# A nanobody against a MafI family immunity protein

The starting design was a nanobody that sat against its target, a MafI family immunity protein, mainly through CDR2 and the neighbouring framework. All structures and effects described here were predicted rather than measured, and real binding may differ.

Target sequence: MTRQDILTKIINNEKFSDSEYMVLADGFEDAFIGVTIKKPKRVIYDYWKCLDCIIKKEKIDFDDAIDFLEEFVEEDFGENTPIYIKKI

Starting nanobody: QVQLQESGGGLVQPGGSLRLSCAASGTLSTTGSVGWYRQAPGKERELVASIAKLDYKVYAESVEGRFTISRDNVKNTLYLQMNSLKPEDTAMYYCRDSESGSWGQGTQVTVSS

Computed backbone of the complex, before any changes:
């Protein structure tokens, strides 16, 4: 079962029966942490794992991957924009 | 300044398909994102799908698996393939280039039984 399968099951759970609007970042499935409890629902990703996803896929160096990811996380897709956290 | 023009909207039955196009007068951004947004009557404009740098894609959960965003950099055109359309998809669809801040005028999609 992929992380997308798990996320889909969570979204389709009876507690989300009102079809809550969420935004997903394609390709960051291995970085998925969870979803906020309160509305608007925001998917939560691990920043460092997102960085690893980019480096592995694009075969670019660490500094270039940081520059890309930081520009991407600043993109505003509205109130449901994903959250990226740096775990300490 | 990039000018954007959407096309491909129309009236379709539930379960049907449409392909939206967004033609740009210049180069679509490669350093920001280009994407599709929609607005239904009485609702705020919401993201449908966007292509960010390095072809990374973002989708609203409600359209994942049904809609596919793509771009043709030779034609400077952004596309949205919409399959398995539902009445809830009824809205005005706009394309946006995030770097220029440009919006198109929109194309109406109506899904009605």

Residues are numbered sequentially along each chain, not by an antibody scheme. The binder's Lys57, Tyr59 and Glu61 formed backbone hydrogen bonds with the target's Asp26, Leu24 and Met22. Beside this pairing, binder Val58 rested on a hydrophobic patch, while Lys53, Leu54 and Tyr56 gathered around the target's helical Phe68. Binder Ser33 in CDR1 and Ser98 in CDR3 hydrogen-bonded to target Glu75.

## The paired strand and the helical face

With Tyr59Arg, computed binding went down from the starting design. The tyrosine had bonded through its backbone to target Leu24, and the arginine variant could not be placed reliably. Arginine can make the same backbone bond, so that contact alone did not explain the loss.

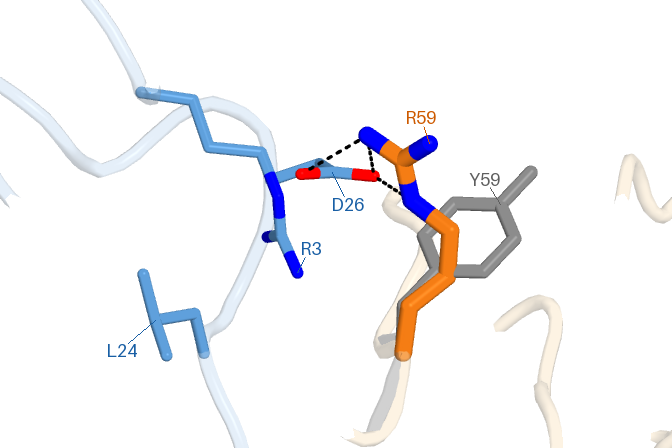
Tyr59Arg is shown with the old side chain in gray, the new one in orange, and target Arg3, Leu24 and Asp26 in blue. Each close-up shows one of several predicted models, with close polar atoms joined by dashes; only those that persist from model to model count as bonds in the text.

Lys53Tyr also came out behind the starting design in the prediction. Lysine had lain against target Phe68 and formed a salt bridge with Glu71. The tyrosine's position was uncertain, but a neutral ring could not have preserved that charge pairing.

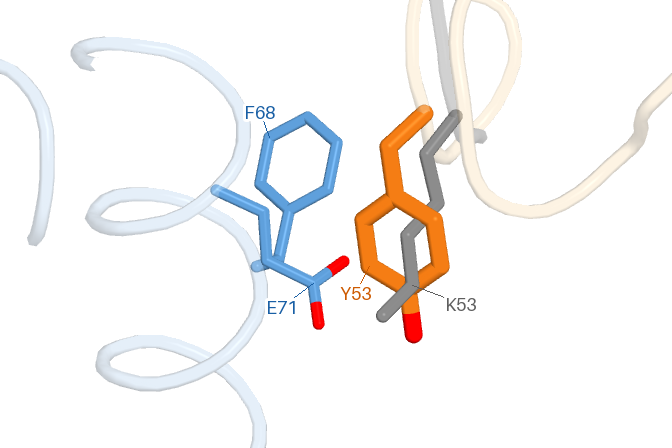
Lys53Tyr is laid onto the earlier pose, beside target Phe68 and Glu71.

Lys53Arg brought a predicted gain and became the best design so far. Arginine kept both the contact with target Phe68 and the salt bridge to Glu71. Since the partners were unchanged, the advantage may have come from its broad, flat guanidinium group, which suits both carboxylates and aromatic rings.

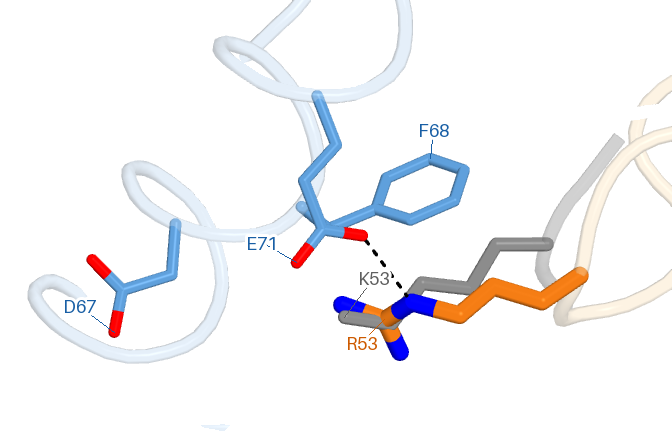
Lys53Arg appears with target Asp67, Phe68 and Glu71.

Tyr56Ile, made with Arg53 in place, was predicted to destabilize the complex and was dropped. The tyrosine had nestled among target Phe28, Ile54, Glu58 and Phe68. No dependable arrangement emerged for isoleucine, which was probably too short to span that site.

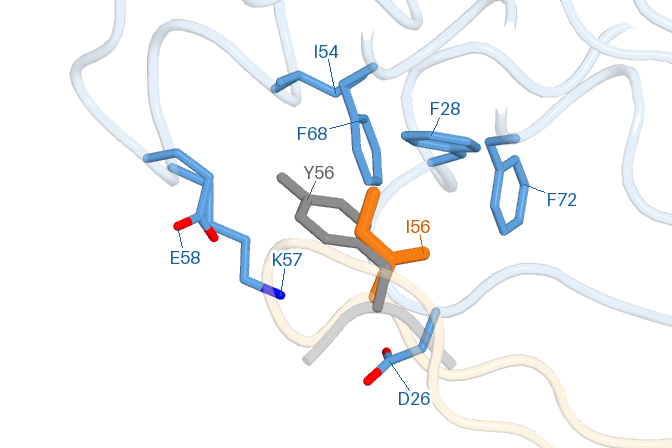
Tyr56Ile is drawn among target Phe28, Ile54, Glu58 and Phe68.

## The helix rim and the hydrophobic patch

The paired swaps Gly32Ser/Leu54Phe came out ahead in the prediction, and both were carried forward. Ser32 grazed target Glu71, where glycine had made no steady contact. Phe54 kept leucine's contacts with target Glu58 and Phe68 and also reached Ile60. Elsewhere, binder Arg96 gained a salt bridge to target Glu75, while Ser33 lost its hydrogen bond to that residue and Arg53 its bridge to Glu71. Neither swap could be credited alone.

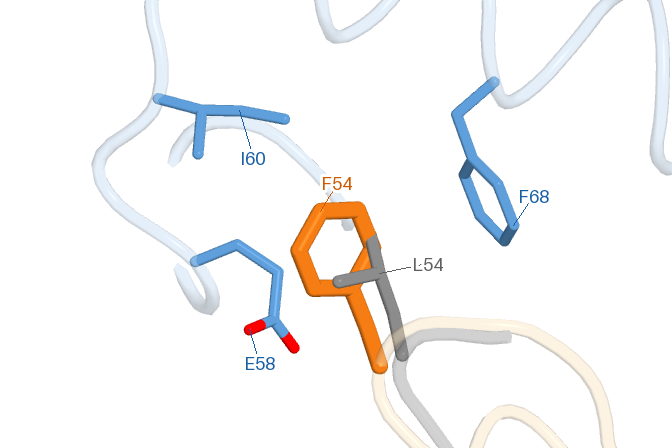
Leu54Phe is shown against target Glu58, Ile60 and Phe68.

Computed binding went up with Val58Trp, which joined the best design so far. Valine had touched target Val23, Ala25, Phe72 and Phe77. Tryptophan retained these, extended to Glu75 and Pro82, and hydrogen-bonded to Tyr84. The patch apparently had room for a larger side chain, and the indole offered both a wide nonpolar face and an NH donor.

The surrounding contacts shifted too. Binder Ser33 and Arg53 recovered their bonds to target Glu75 and Glu71, while binder Arg96 and Ser98 let go of Glu75. Binder Glu64 settled against target Leu24, and binder Glu44 no longer lay near the similarly charged target Glu79.

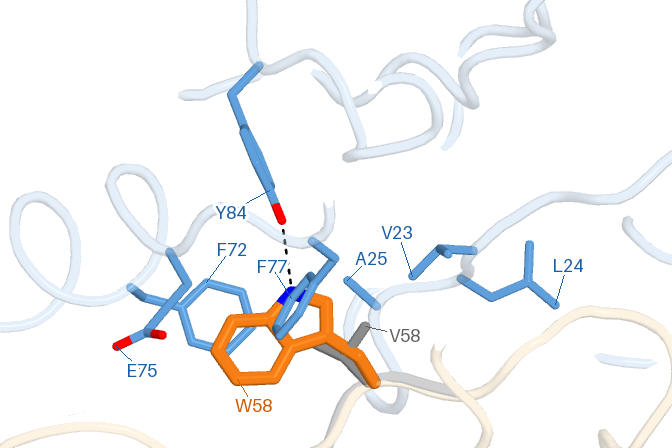
Val58Trp appears among target Val23, Ala25, Phe72, Glu75, Phe77 and Tyr84.

Phe54Leu, restoring the original residue, was predicted to stabilize the complex and was kept. Phenylalanine had by then been touching target Glu58 and Phe68, whereas leucine touched only Phe68, so the contacts did not explain the gain. The result hinted that Ser32 had been the useful part of the earlier pair, although Trp58 had since changed the setting. The best design so far now carried Ser32, Arg53 and Trp58.

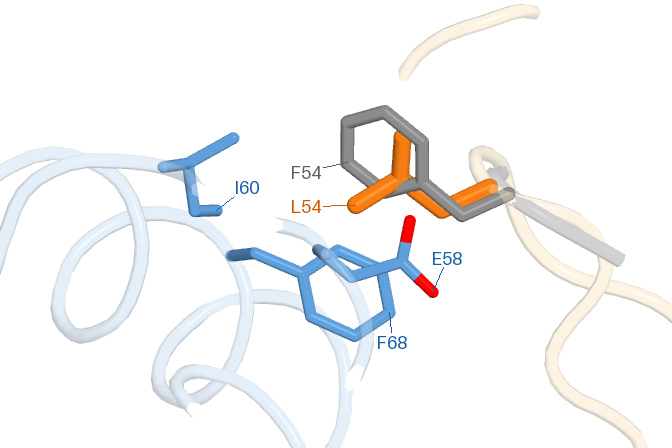
Phe54Leu is drawn beside target Glu58, Ile60 and Phe68.

Ser50Ala left computed binding about level, and serine stayed. Both small side chains rested on target Phe77, and binder Trp58 picked up a contact with target Leu24. The serine hydroxyl therefore seemed to contribute little.

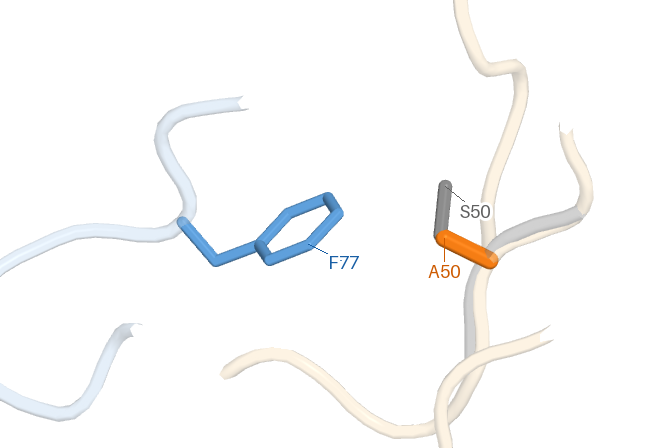
Ser50Ala is shown next to target Phe77.

## Around the target's Phe68 and Phe28

Leu54Asn produced a large predicted loss against the best design so far. Leucine had leaned on target Phe68, and the variant had no well-defined placement. Asparagine is close to leucine in size, so its polar amide was probably a poor match for the aromatic surface.

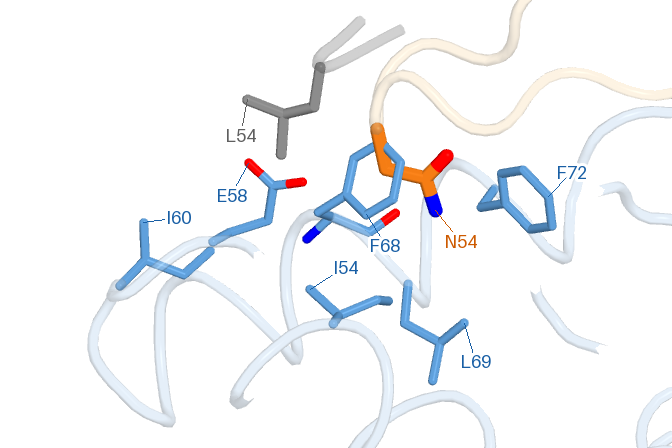
Leu54Asn is overlaid on the earlier pose, near target Glu58, Ile60 and Phe68.

Ser33Tyr/Tyr56Asn fell far behind in the prediction. Ser33 had held target Glu75 through backbone and side-chain hydrogen bonds. Tyr56 had contacted target Phe28, Ile54, Glu58, Phe68 and Phe72, also hydrogen-bonding to Glu58. How the variant sat was unresolved, and crowding at binder position 33, loss of the ring at 56, or both could have been responsible.

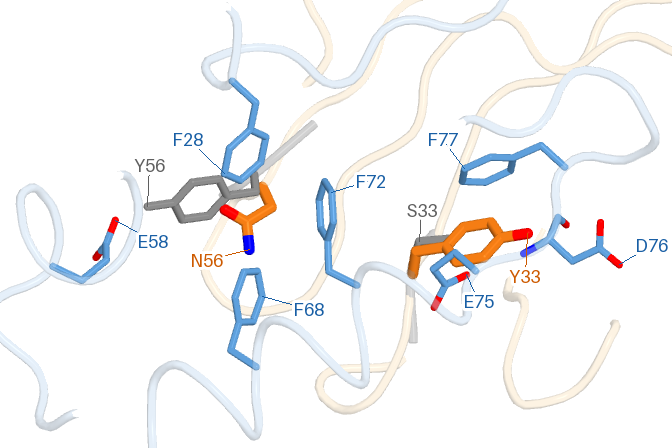
Ser33Tyr/Tyr56Asn is laid onto the earlier pose, with target Phe28, Glu58, Phe68 and Glu75.

When Tyr56Ile was tried again, now alongside Ser32 and Trp58, computed binding dropped sharply. Isoleucine still touched target Phe28, Phe68 and Phe72, but it lost the contacts with target Ile54 and Glu58, including the hydrogen bond. Hydrophobic character alone appeared insufficient without tyrosine's reach and polar tip.

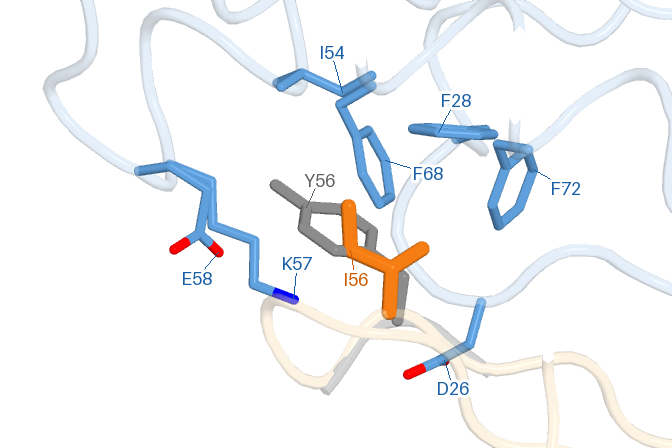
Tyr56Ile appears with target Phe28, Ile54, Glu58, Phe68 and Phe72.

Tyr56Gly was predicted to destabilize the complex severely. The swap removed both the ring that had lain among the target's phenylalanines and the hydroxyl available to Glu58, and the binder's position became uncertain. Glycine may also have loosened the backbone beside the paired strand.

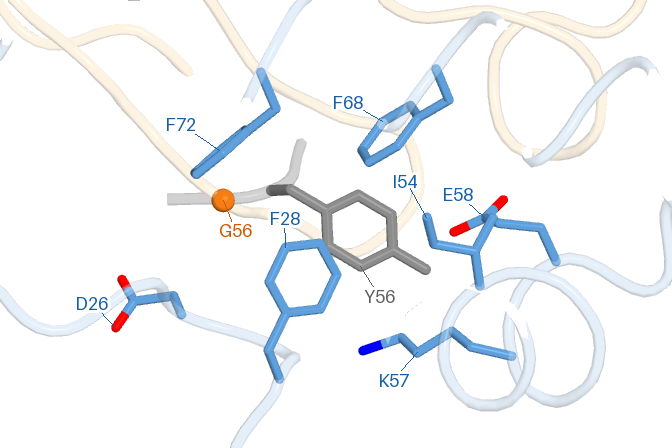
Tyr56Gly is drawn among target Phe28, Glu58, Phe68 and Phe72.

## Across the CDR2 contact surface

Leu54Ile/Tyr59Trp came out far behind the best design so far in the prediction. Leu54 had touched target Phe68, while Tyr59 had bonded to the backbone of target Leu24 and rested against Asp26. Neither replacement could be located with confidence. Branching nearer the backbone at binder position 54 or a larger ring at 59 may have fitted poorly, but their effects could not be separated.

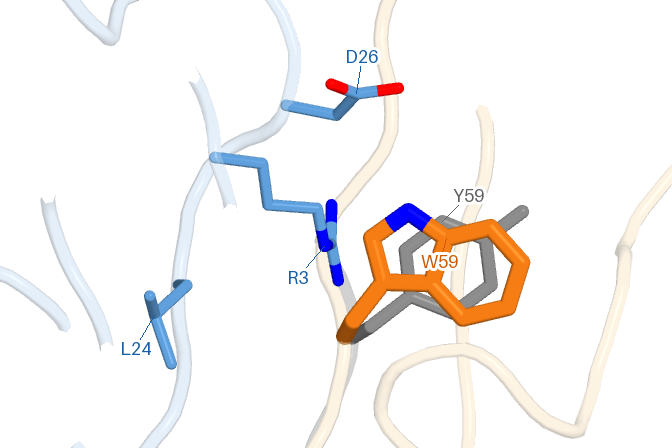
Tyr59Trp is shown beside target Arg3, Leu24 and Asp26.

With Trp58Asn, computed binding went down steeply. Asparagine still met target Val23, Phe72 and Phe77, but gave up Ala25, Glu75, Pro82 and the hydrogen bond to Tyr84. Binder Ser33 also lost its packing and backbone bond with target Glu75, although Ser98 regained a bond there. A small polar side chain probably left the hydrophobic patch poorly covered.

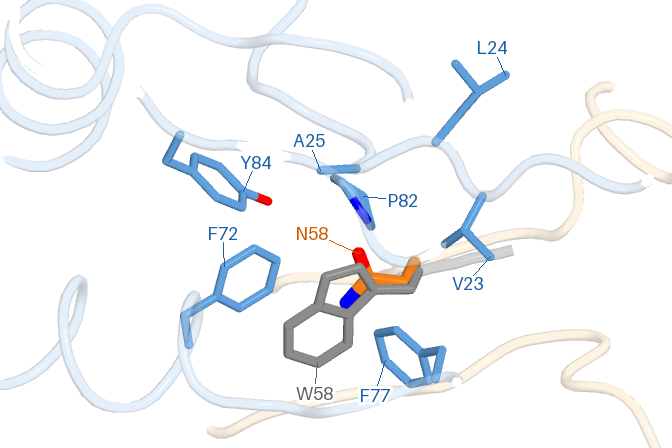
Trp58Asn appears among target Val23, Ala25, Phe72, Phe77, Pro82 and Tyr84.

Arg53Asp led to a heavy predicted loss. Arginine had lain along target Phe68 and paired with Glu71. The variant gave no trustworthy geometry, but a short, negative side chain would probably have been repelled by target Glu71 and nearby Asp67.

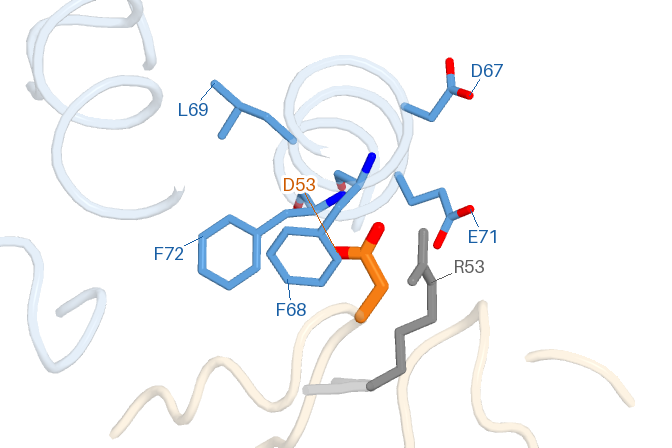
Arg53Asp is superimposed on the earlier pose, near target Asp67, Phe68 and Glu71.

Trp58Ser was predicted to destabilize the complex greatly. Tryptophan had stretched from target Val23 to Phe72 and Phe77 and bonded to Tyr84, whereas the serine variant found no clear seat. As with asparagine, the likely cause was the loss of nonpolar bulk.

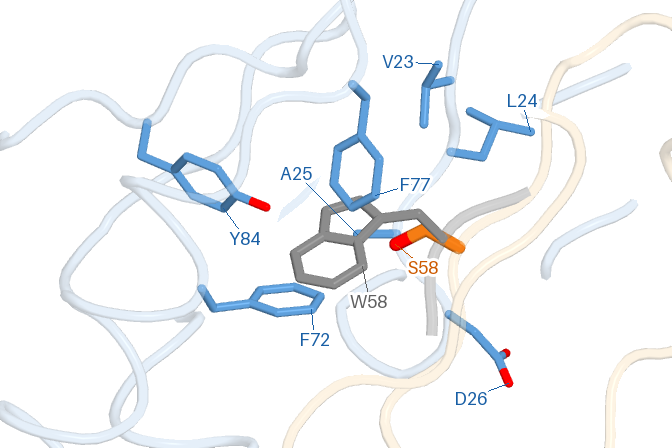
Trp58Ser is drawn with target Val23, Phe72, Phe77 and Tyr84.

For Arg53Leu/Tyr56Phe, the predicted loss was again large. The swaps removed the charge that had paired with target Glu71 and the hydroxyl suited to Glu58, leaving the new contacts undetermined. Purely nonpolar replacements seemed inadequate on this acidic face, though neither swap could be blamed individually.

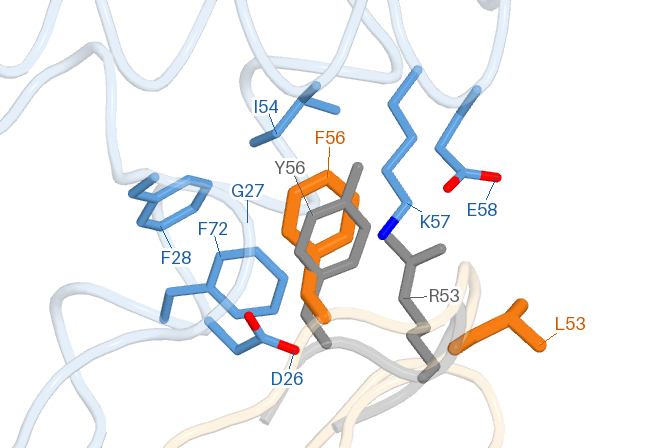
Arg53Leu/Tyr56Phe is shown with target Phe28, Ile54, Glu58 and Phe72.

Ser33His/Tyr56Thr trailed the best design so far by a wide margin in the prediction. Ser33 had bonded to target Glu75 and Tyr56 to Glu58, and the variant's fit remained unclear. Histidine may have been too bulky and threonine too short, but the design did not distinguish these explanations.

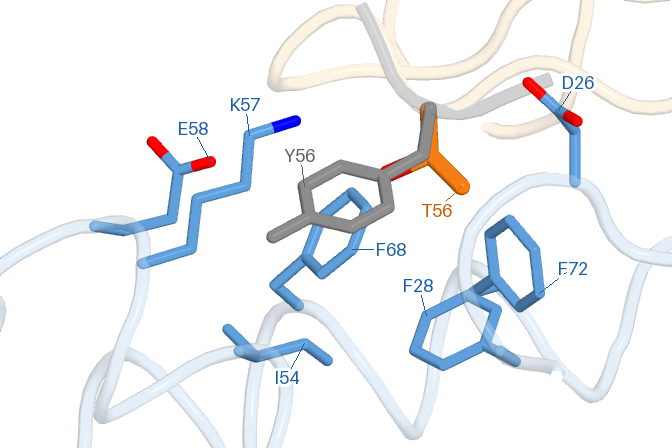
Tyr56Thr is laid onto the earlier pose, among target Phe28, Ile54, Glu58 and Phe68.

## The whole interface

The best design overall was Gly32Ser/Lys53Arg/Val58Trp, which came out far ahead of the starting nanobody in the prediction and had a confidently modelled interface.

Final sequence: QVQLQESGGGLVQPGGSLRLSCAASGTLSTTSSVGWYRQAPGKERELVASIARLDYKWYAESVEGRFTISRDNVKNTLYLQMNSLKPEDTAMYYCRDSESGSWGQGTQVTVSS

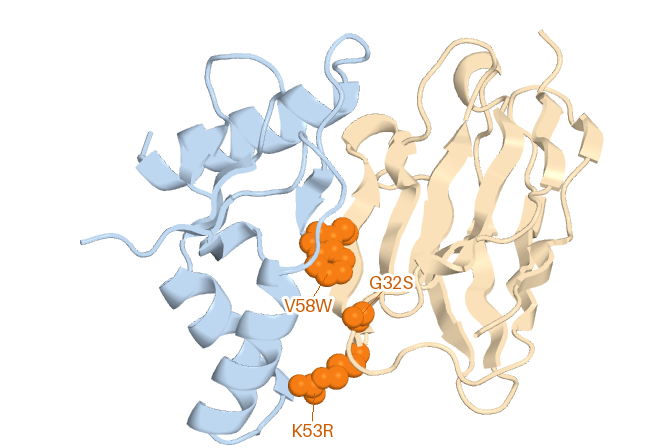
The final complex is shown with the target in pale blue, the binder in pale orange, and the side chains that differ from the start as orange spheres.

The predictions favored a binder that paired its backbone with the target's Met22, Leu24 and Asp26 and anchored itself through large aromatic side chains in CDR2. Binder position 58 did best with tryptophan, which covered the patch around target Val23, Phe72 and Phe77 and bonded to Tyr84. Position 56 favored tyrosine, with its ring among the target's phenylalanines and its tip reaching Glu58. Position 53 favored a long, positive side chain facing target Glu71, with arginine ahead of lysine, and position 54 favored leucine against target Phe68.

Among the binder's other positions, 50 accepted serine or alanine, and tyrosine fared better than arginine at 59. The case for serine at 32 and 33 was less certain, because those positions changed only in combination with others. The changes to avoid, according to the predictions, were smaller side chains in place of Tyr56 or Trp58, a polar amide at 54, and removal or reversal of the positive charge at 53.